# Swapping side chains in an antibody against a biotin/lipoyl-binding protein

A methionine sits in a surface loop of the biotin/lipoyl-binding protein from Bacillota, a greasy spot with acidic neighbors. That patch was the target of an antibody Fv, altered here one swap at a time. All structures and effects on binding were computed, and none was tested experimentally.

Target: MIEVAAPRSGKIREIMVGVGDGVRHNQELLIIESPELSTLILAPETGVVERLYVTEGEQVKTGQLLAWIGISR

Starting Fv: VH: EVQLQQSGAELVKPGASVKLSCTASGFTSTNLIMHWVKQRPEQGLEWIGRIKLHKNEIKYDPKFQGKATITADTSSNTAYLQLSSLTSEDTAVYYCARGYLAAYWGQGTTLTVSS VL: DIVLTQSQKFMSTSVGDRVSVTCKASQNVSELFAWYQQKPGQSPKALIYSITVRDSGVPDRFTGSGSGTDFTLTISNVQSEDLAEYFCQQANSYPWTFGGGTKLEIK

Co-folded model of the target and the binder:
């Protein structure tokens, strides 16, 4: 199980995956938008999205848990 | 892996309409994003728009509003591009692509509009 | 619309060389930026997205760099199969736009 955490604060601009989706290493998961920078969050490993802890429009802080990737596949 | 299968080549007359299709296979997704891109040799790649299939959320480049209509069938993971009032300017290869930054591309569909 | 300018339309190089393809955006595009390769007769293929991240199966001789408005695709140790057109793309602001392309010829 791999946790995906926010590398910086911002608003969840877009989520490109859902719970149960298979994802590949470096697949696009979501976008965090801040005033100076939009950050594309990528899957750290190939697996399945087991949990999503955020929704589009939600404000997040550095280190906040965004998703949980199951890697037993 | 992910596969994007596009419908076959079309030869149509000016003034007609055509509907192109693109079917995604290889996994289940609840947030499948499909793009349509037009390619002509002198114009390069032009983004037409995209749809989030399961949310039926669509965005267009304003240049294609009125020309292009993007729809989807979520049960088959298929996106459609309908082009209306066809002219010679619509002769092009049309690609579908998947991913926010269009990481996977279909094989392309050649549309020829000929008088 | 954000305009992406690839100032060199054609480039020529030799096997084993190092080349850089540049792309300049009219506005900041953050990390929402990608490079594509299109070989003759084929559909585009993603090479690099998020400025620096290679897509699966892309050789490590392809590297992306840059930030904000100035981006570079670098091909080290060029191989004959790298004969292609290379496009940049932004997805920071609608409509999403592509650069005009750079055709790489290999002698």

H: and L: mark the heavy and light chains, each numbered sequentially, and unprefixed residues belong to the target. At the start, H:Asn31, H:Ile33 and H:Tyr100 surrounded that methionine, Met16. CDR-H2 lysines paired with Glu14 and Glu56, the CDR-H3 backbone hydrogen-bonded to Glu28, and CDR-L1 lay along the strand from Ser38 to Leu40. Each mutant was compared with the baseline, the best design up to that point.

1. Given H:Leu101 to Pro, the model expected diminished binding. The leucine's backbone in CDR-H3 had hydrogen-bonded to Glu28, whereas proline only grazed Glu28 and Leu40. Proline has no backbone NH to offer a carboxylate, which probably explains the loss. Neighboring H:Tyr100 also slipped off Glu14.

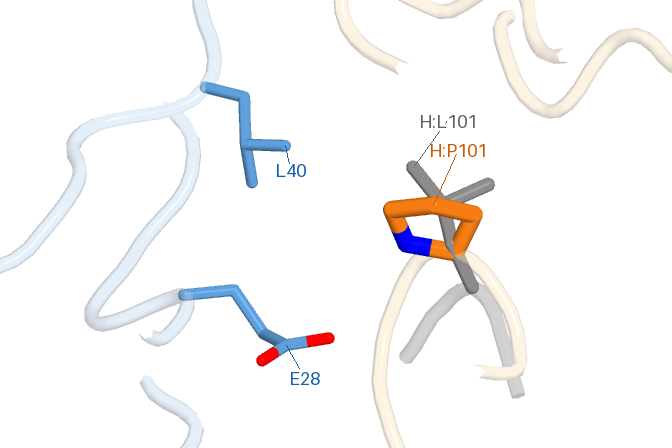
H:Leu101 to Pro beside Glu28 and Leu40, with the old side chain in gray, the new one in orange and target residues in blue. Each close-up shows one of several predicted models, with close polar atoms joined by dashes; some don't hold up in repeat predictions, and the text doesn't count them.

2. For the H:Ala103 to Leu mutant, the predicted strength of binding grew. Neither side chain at this CDR-H3 position kept in touch with the target, and some contacts elsewhere faded, including a hydrogen bond from L:Asn92 to Arg13. The contacts did not explain the gain, though leucine may have braced the loop. This became the baseline.

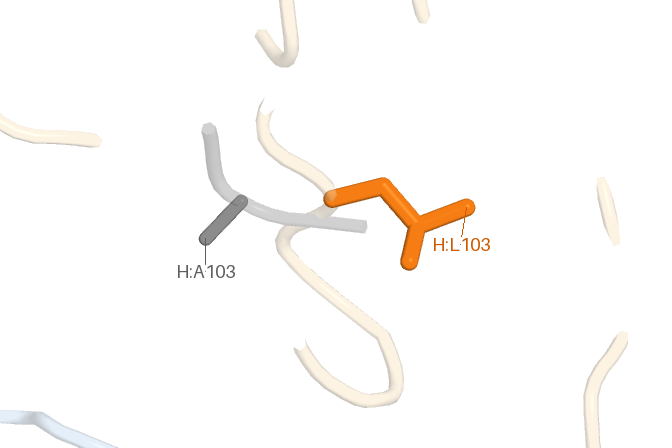
H:Ala103 to Leu, with no target residue close enough to draw.

3. With L:Leu32 to Tyr, binding was expected to be far weaker than the baseline's. The CDR-L1 leucine had rested against Ile31 and Leu40, a natural match of aliphatic side chains. The mutant could not be placed reliably on the target, so crowding by the larger ring is only a guess.

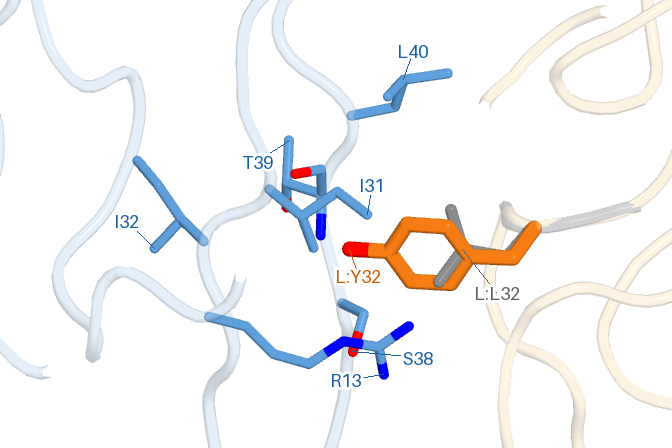
L:Leu32 to Tyr, laid onto the earlier pose near Ile31, Ser38 and Leu40.

4. H:Gly99 to Asp made for a much worse predicted binder. This CDR-H3 glycine had no lasting contact with the target, and the mutant yielded no trustworthy binding arrangement. Aspartate may have put negative charge too near Glu28, or disturbed a loop shape that needed glycine.

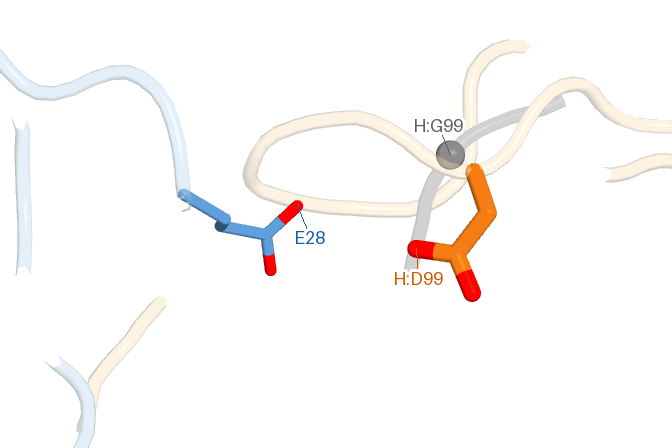
H:Gly99 to Asp, laid onto the earlier pose near Glu28.

5. The H:Ser29 to Gly mutant was predicted to bind about as strongly as the baseline. This CDR-H1 serine had hydrogen-bonded to Asp21 at the start, but in the current baseline it merely brushed that residue, as did glycine. Its hydroxyl seemed dispensable here, but with nothing gained, serine stayed.

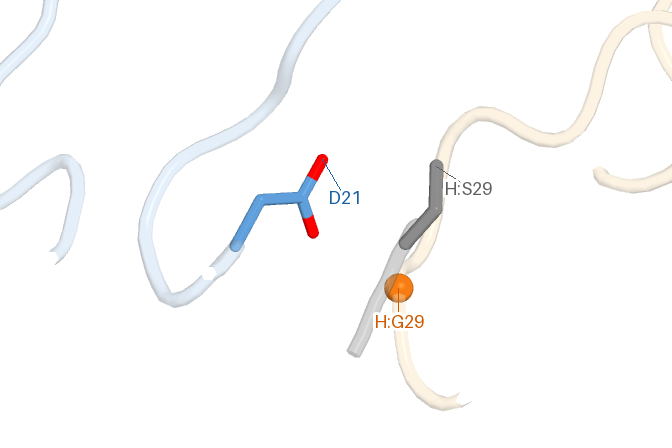
H:Ser29 to Gly beside Asp21.

6. Given L:Val53 to Lys, the model expected binding to decline. The CDR-L2 valine had leaned on Asn26, while lysine lay against Leu42 and formed no salt bridge. The backbone hydrogen bond from H:Tyr100 to Glu28 also disappeared. A compact, neutral side chain apparently suited this spot better.

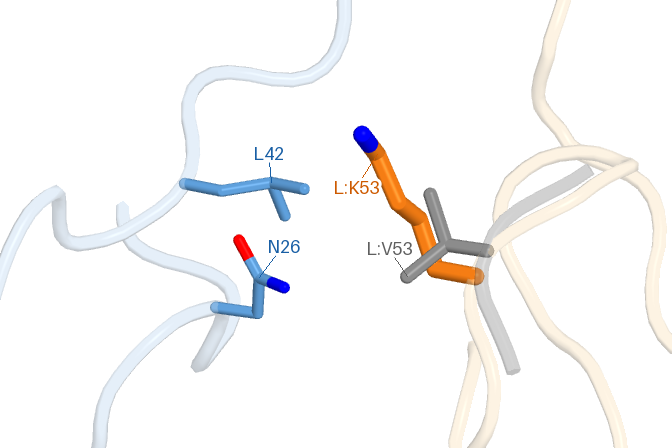
L:Val53 to Lys beside Asn26 and Leu42.

7. For L:Ser30 to Thr, the computed strength of binding shrank. The CDR-L1 serine had nestled against Ser38 and hydrogen-bonded to its backbone. Threonine touched Leu37 instead and missed the bond, perhaps because its extra methyl spoiled the fit. New packing by H:Leu101 and L:Leu32 did not compensate.

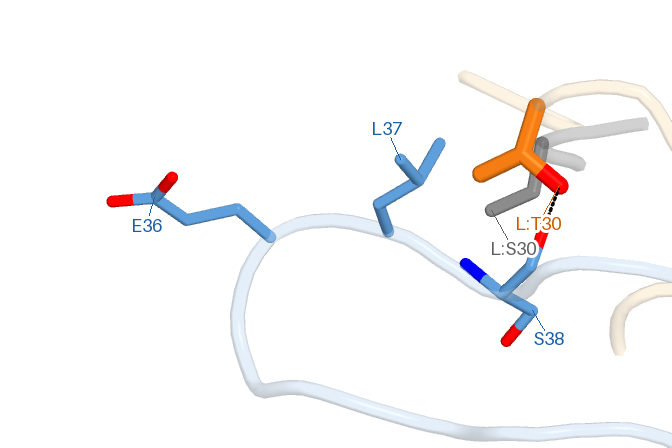
L:Ser30 to Thr beside Glu36, Leu37 and Ser38.

8. With H:His54 to Ala, binding was expected to be stronger than the baseline's. Neither residue engaged the target from this CDR-H2 position, but its surroundings changed. H:Lys52 gained a hydrogen bond to the Ile15 backbone, H:Lys55 regained its salt bridge with Glu56, and H:Ile33 met Glu14. Removing the ring plausibly let the loop settle. The swap was carried forward.

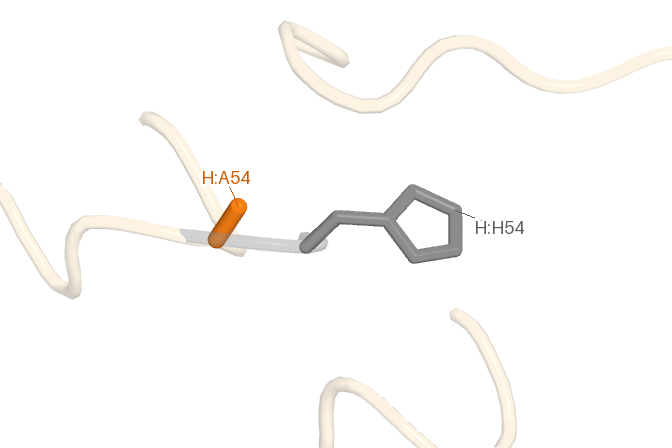
H:His54 to Ala, with no target residue within drawing range.

9. L:Ser30 to Met made for a poorer binder in the model. Methionine spread across Glu36, Leu37 and Ser38, but could not reproduce serine's hydrogen bond to the Ser38 backbone. As with threonine, a larger side chain seemed a bad trade for that well-placed bond.

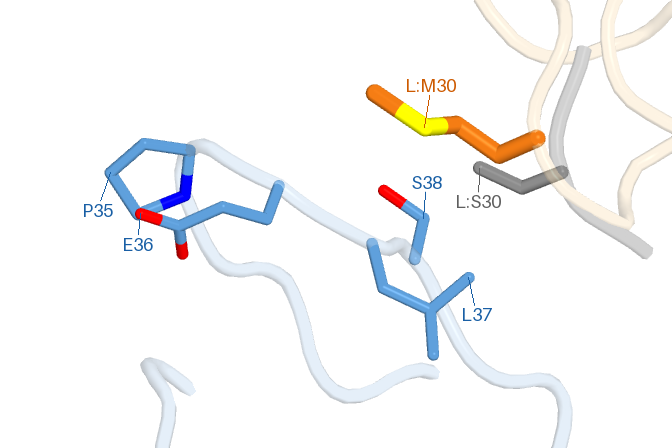
L:Ser30 to Met beside Pro35, Glu36, Leu37 and Ser38.

10. The H:Arg50 to Thr mutant was predicted to bind less strongly than the baseline. In CDR-H2, arginine had formed a salt bridge with Glu14, which short, neutral threonine did not reach. The hydrogen bond to the Ile15 backbone also passed from H:Lys52 to H:Asn31. The missing charge pair was the likeliest cause.

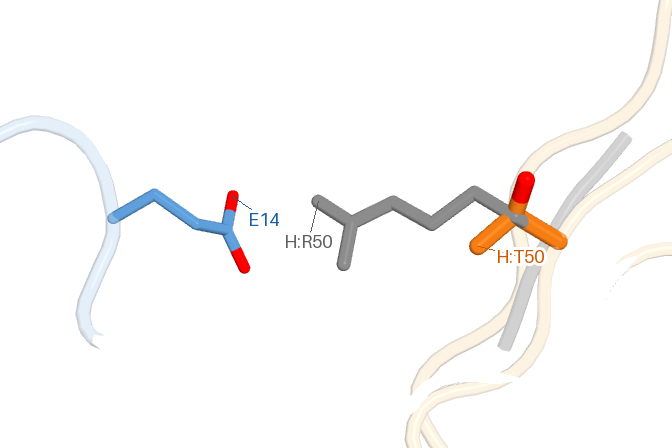
H:Arg50 to Thr near Glu14.

11. Given H:Asn31 to Asp, the model expected sharply diminished binding. The CDR-H1 asparagine had lain against Met16 and Val17 and hydrogen-bonded to the Val17 backbone. Aspartate kept only a glancing touch on Met16, and nearby bonds to Asp21 and Ile15 vanished. Although similar in shape, it trades a hydrogen-bond donor for a negative charge, probably a poor fit on this acidic face.

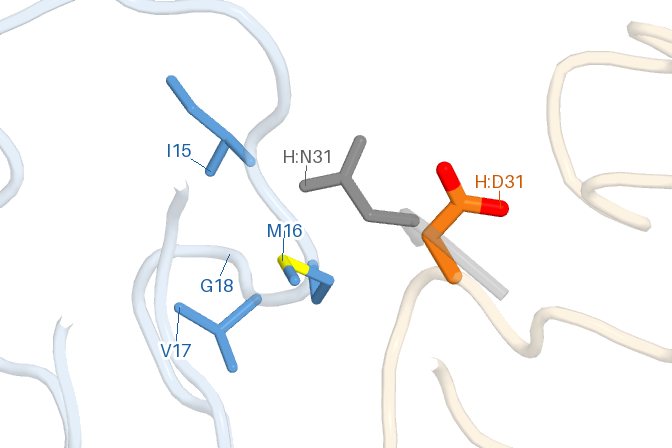
H:Asn31 to Asp beside Ile15, Met16, Val17 and Gly18.

12. For L:Asn92 to Asp, the modeled strength of binding fell. Both residues hydrogen-bonded to Arg13 through their CDR-L3 backbone, and the new charge earned no salt bridge. Meanwhile, L:Ser30 picked up Leu37 and lost its bond to the Ser38 backbone, so the cost may have been indirect.

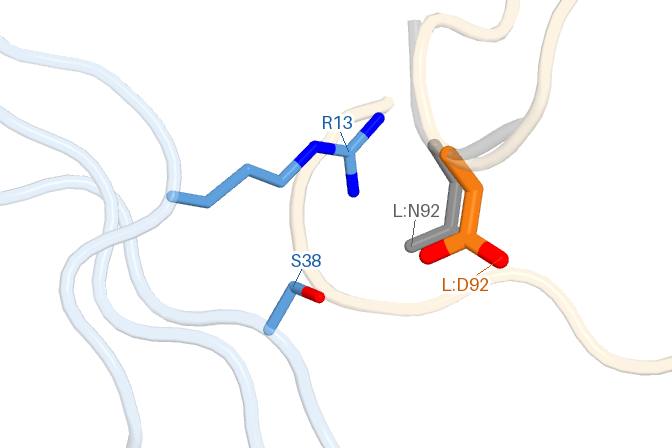
L:Asn92 to Asp near Arg13 and Ser38.

13. With H:Lys55 to Tyr, binding was expected to be weaker than the baseline's. The CDR-H2 lysine had paired with Glu56, whereas tyrosine found no stable partner, and H:Ile33 lost touch with Glu14. Here too, the acidic patch appeared to reward positive charge.

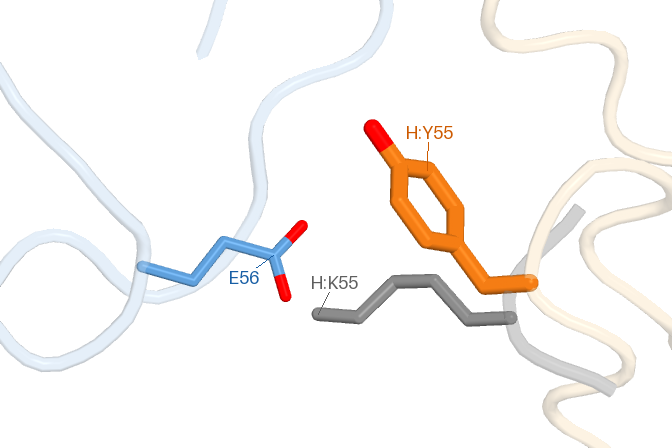
H:Lys55 to Tyr near Glu56.

14. H:Leu101 to Tyr made for a far worse predicted binder. Tyrosine kept the backbone hydrogen bond to Glu28 and added packing against Glu28 and Leu40. However, H:Ile33 left Glu14 and H:Lys52 released Ile15, suggesting that the ring nudged the heavy chain out of place. Taken with proline, this implied that both backbone and side-chain size mattered here.

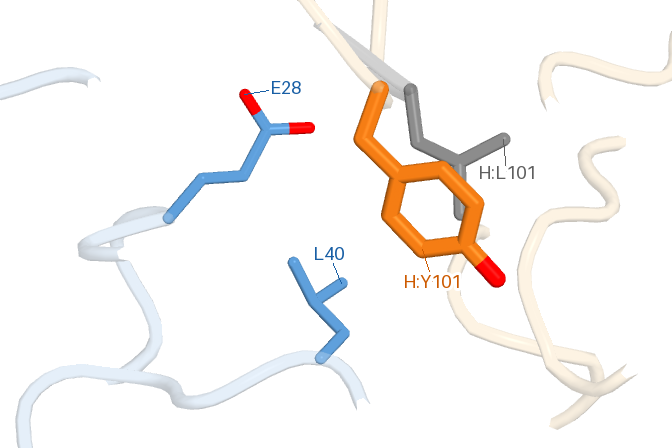
H:Leu101 to Tyr beside Glu28 and Leu40.

15. The L:Leu32 to Ile mutant was computed to bind roughly as well as the baseline. Leucine by now touched Ile31 and Ser38, while isoleucine touched Ser38 and Leu40. Unlike tyrosine, an aliphatic residue of the same size seemed to fit. Leucine was retained.

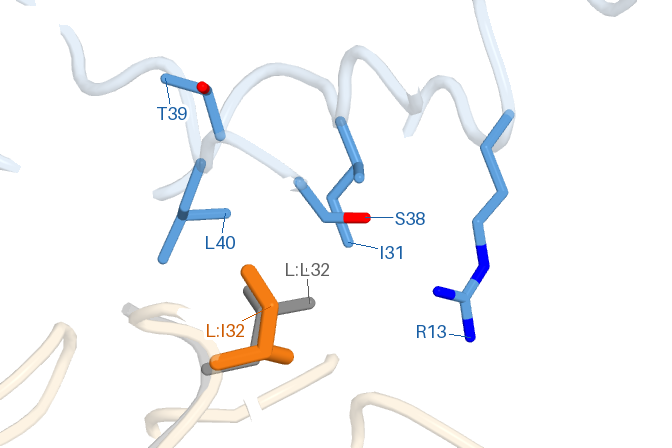
L:Leu32 to Ile near Ile31, Ser38 and Leu40.

16. Given L:Trp96 to Phe, the model expected improved binding. Neither CDR-L3 ring held on to the target, and the only new contact was between L:Ser30 and Leu37. That hardly explained the gain, though a smaller ring may have eased packing within the antibody. This mutant became the baseline.

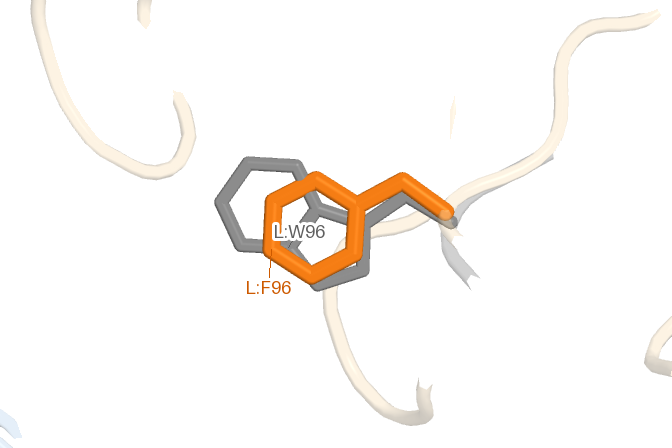
L:Trp96 to Phe, with no target residue near enough to show.

17. For H:Gly99 to Asp, tried on the updated baseline, the predicted strength of binding dropped steeply. Glycine now skimmed Glu28, and the mutant again could not be positioned with any certainty. Charge repulsion and loop distortion both remained possible causes.

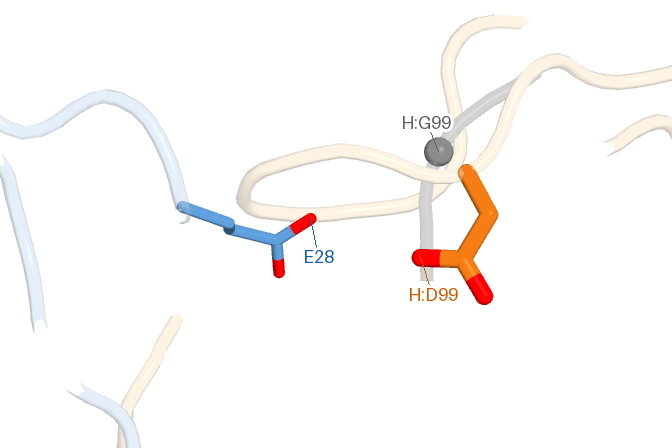
H:Gly99 to Asp, overlaid on the preceding baseline's pose near Glu28.

The best design combined H:Ala103 to Leu, H:His54 to Ala and L:Trp96 to Phe. It was predicted to bind far better than the starting Fv, with a confidently modeled interface. None of these swaps touched the target directly, so they probably worked through the residues that did.

Final Fv: VH: EVQLQQSGAELVKPGASVKLSCTASGFTSTNLIMHWVKQRPEQGLEWIGRIKLAKNEIKYDPKFQGKATITADTSSNTAYLQLSSLTSEDTAVYYCARGYLALYWGQGTTLTVSS VL: DIVLTQSQKFMSTSVGDRVSVTCKASQNVSELFAWYQQKPGQSPKALIYSITVRDSGVPDRFTGSGSGTDFTLTISNVQSEDLAEYFCQQANSYPFTFGGGTKLEIK

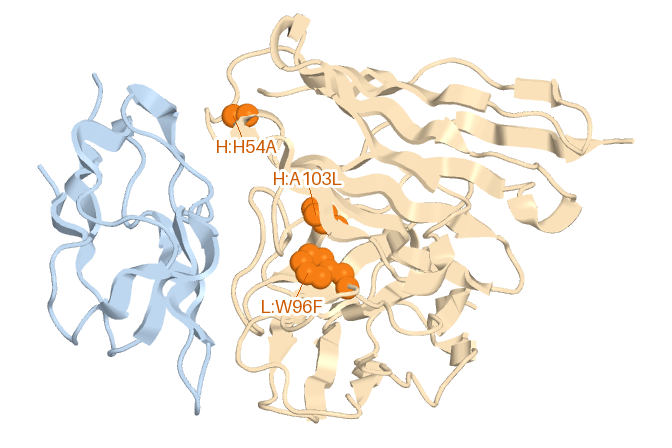
The final complex, with the target in pale blue, the binder in pale orange and side chains that differ from the start as orange spheres.

So what did this target want? The predictions favored positive side chains at H:Arg50, H:Lys52 and H:Lys55, facing Glu14 and Glu56, and a neutral amide at H:Asn31 against Met16 and Val17. H:Tyr100, never swapped itself, covered Glu14, Met16 and Ile31, while the backbone from H:Tyr100 to H:Ala102 held Glu28. That loop did best with H:Gly99 and H:Leu101 left intact.

On the light chain, the predictions favored a small hydroxyl at L:Ser30 for the Ser38 backbone, leucine or isoleucine at L:32, and compact L:Val53 by Asn26 and Leu42. They argued against aspartate at H:31, H:99 or L:92, proline at H:101, tyrosine at H:101 or L:32, and extra bulk at L:30. The expected gains came from keeping the contact residues and resizing the side chains behind them.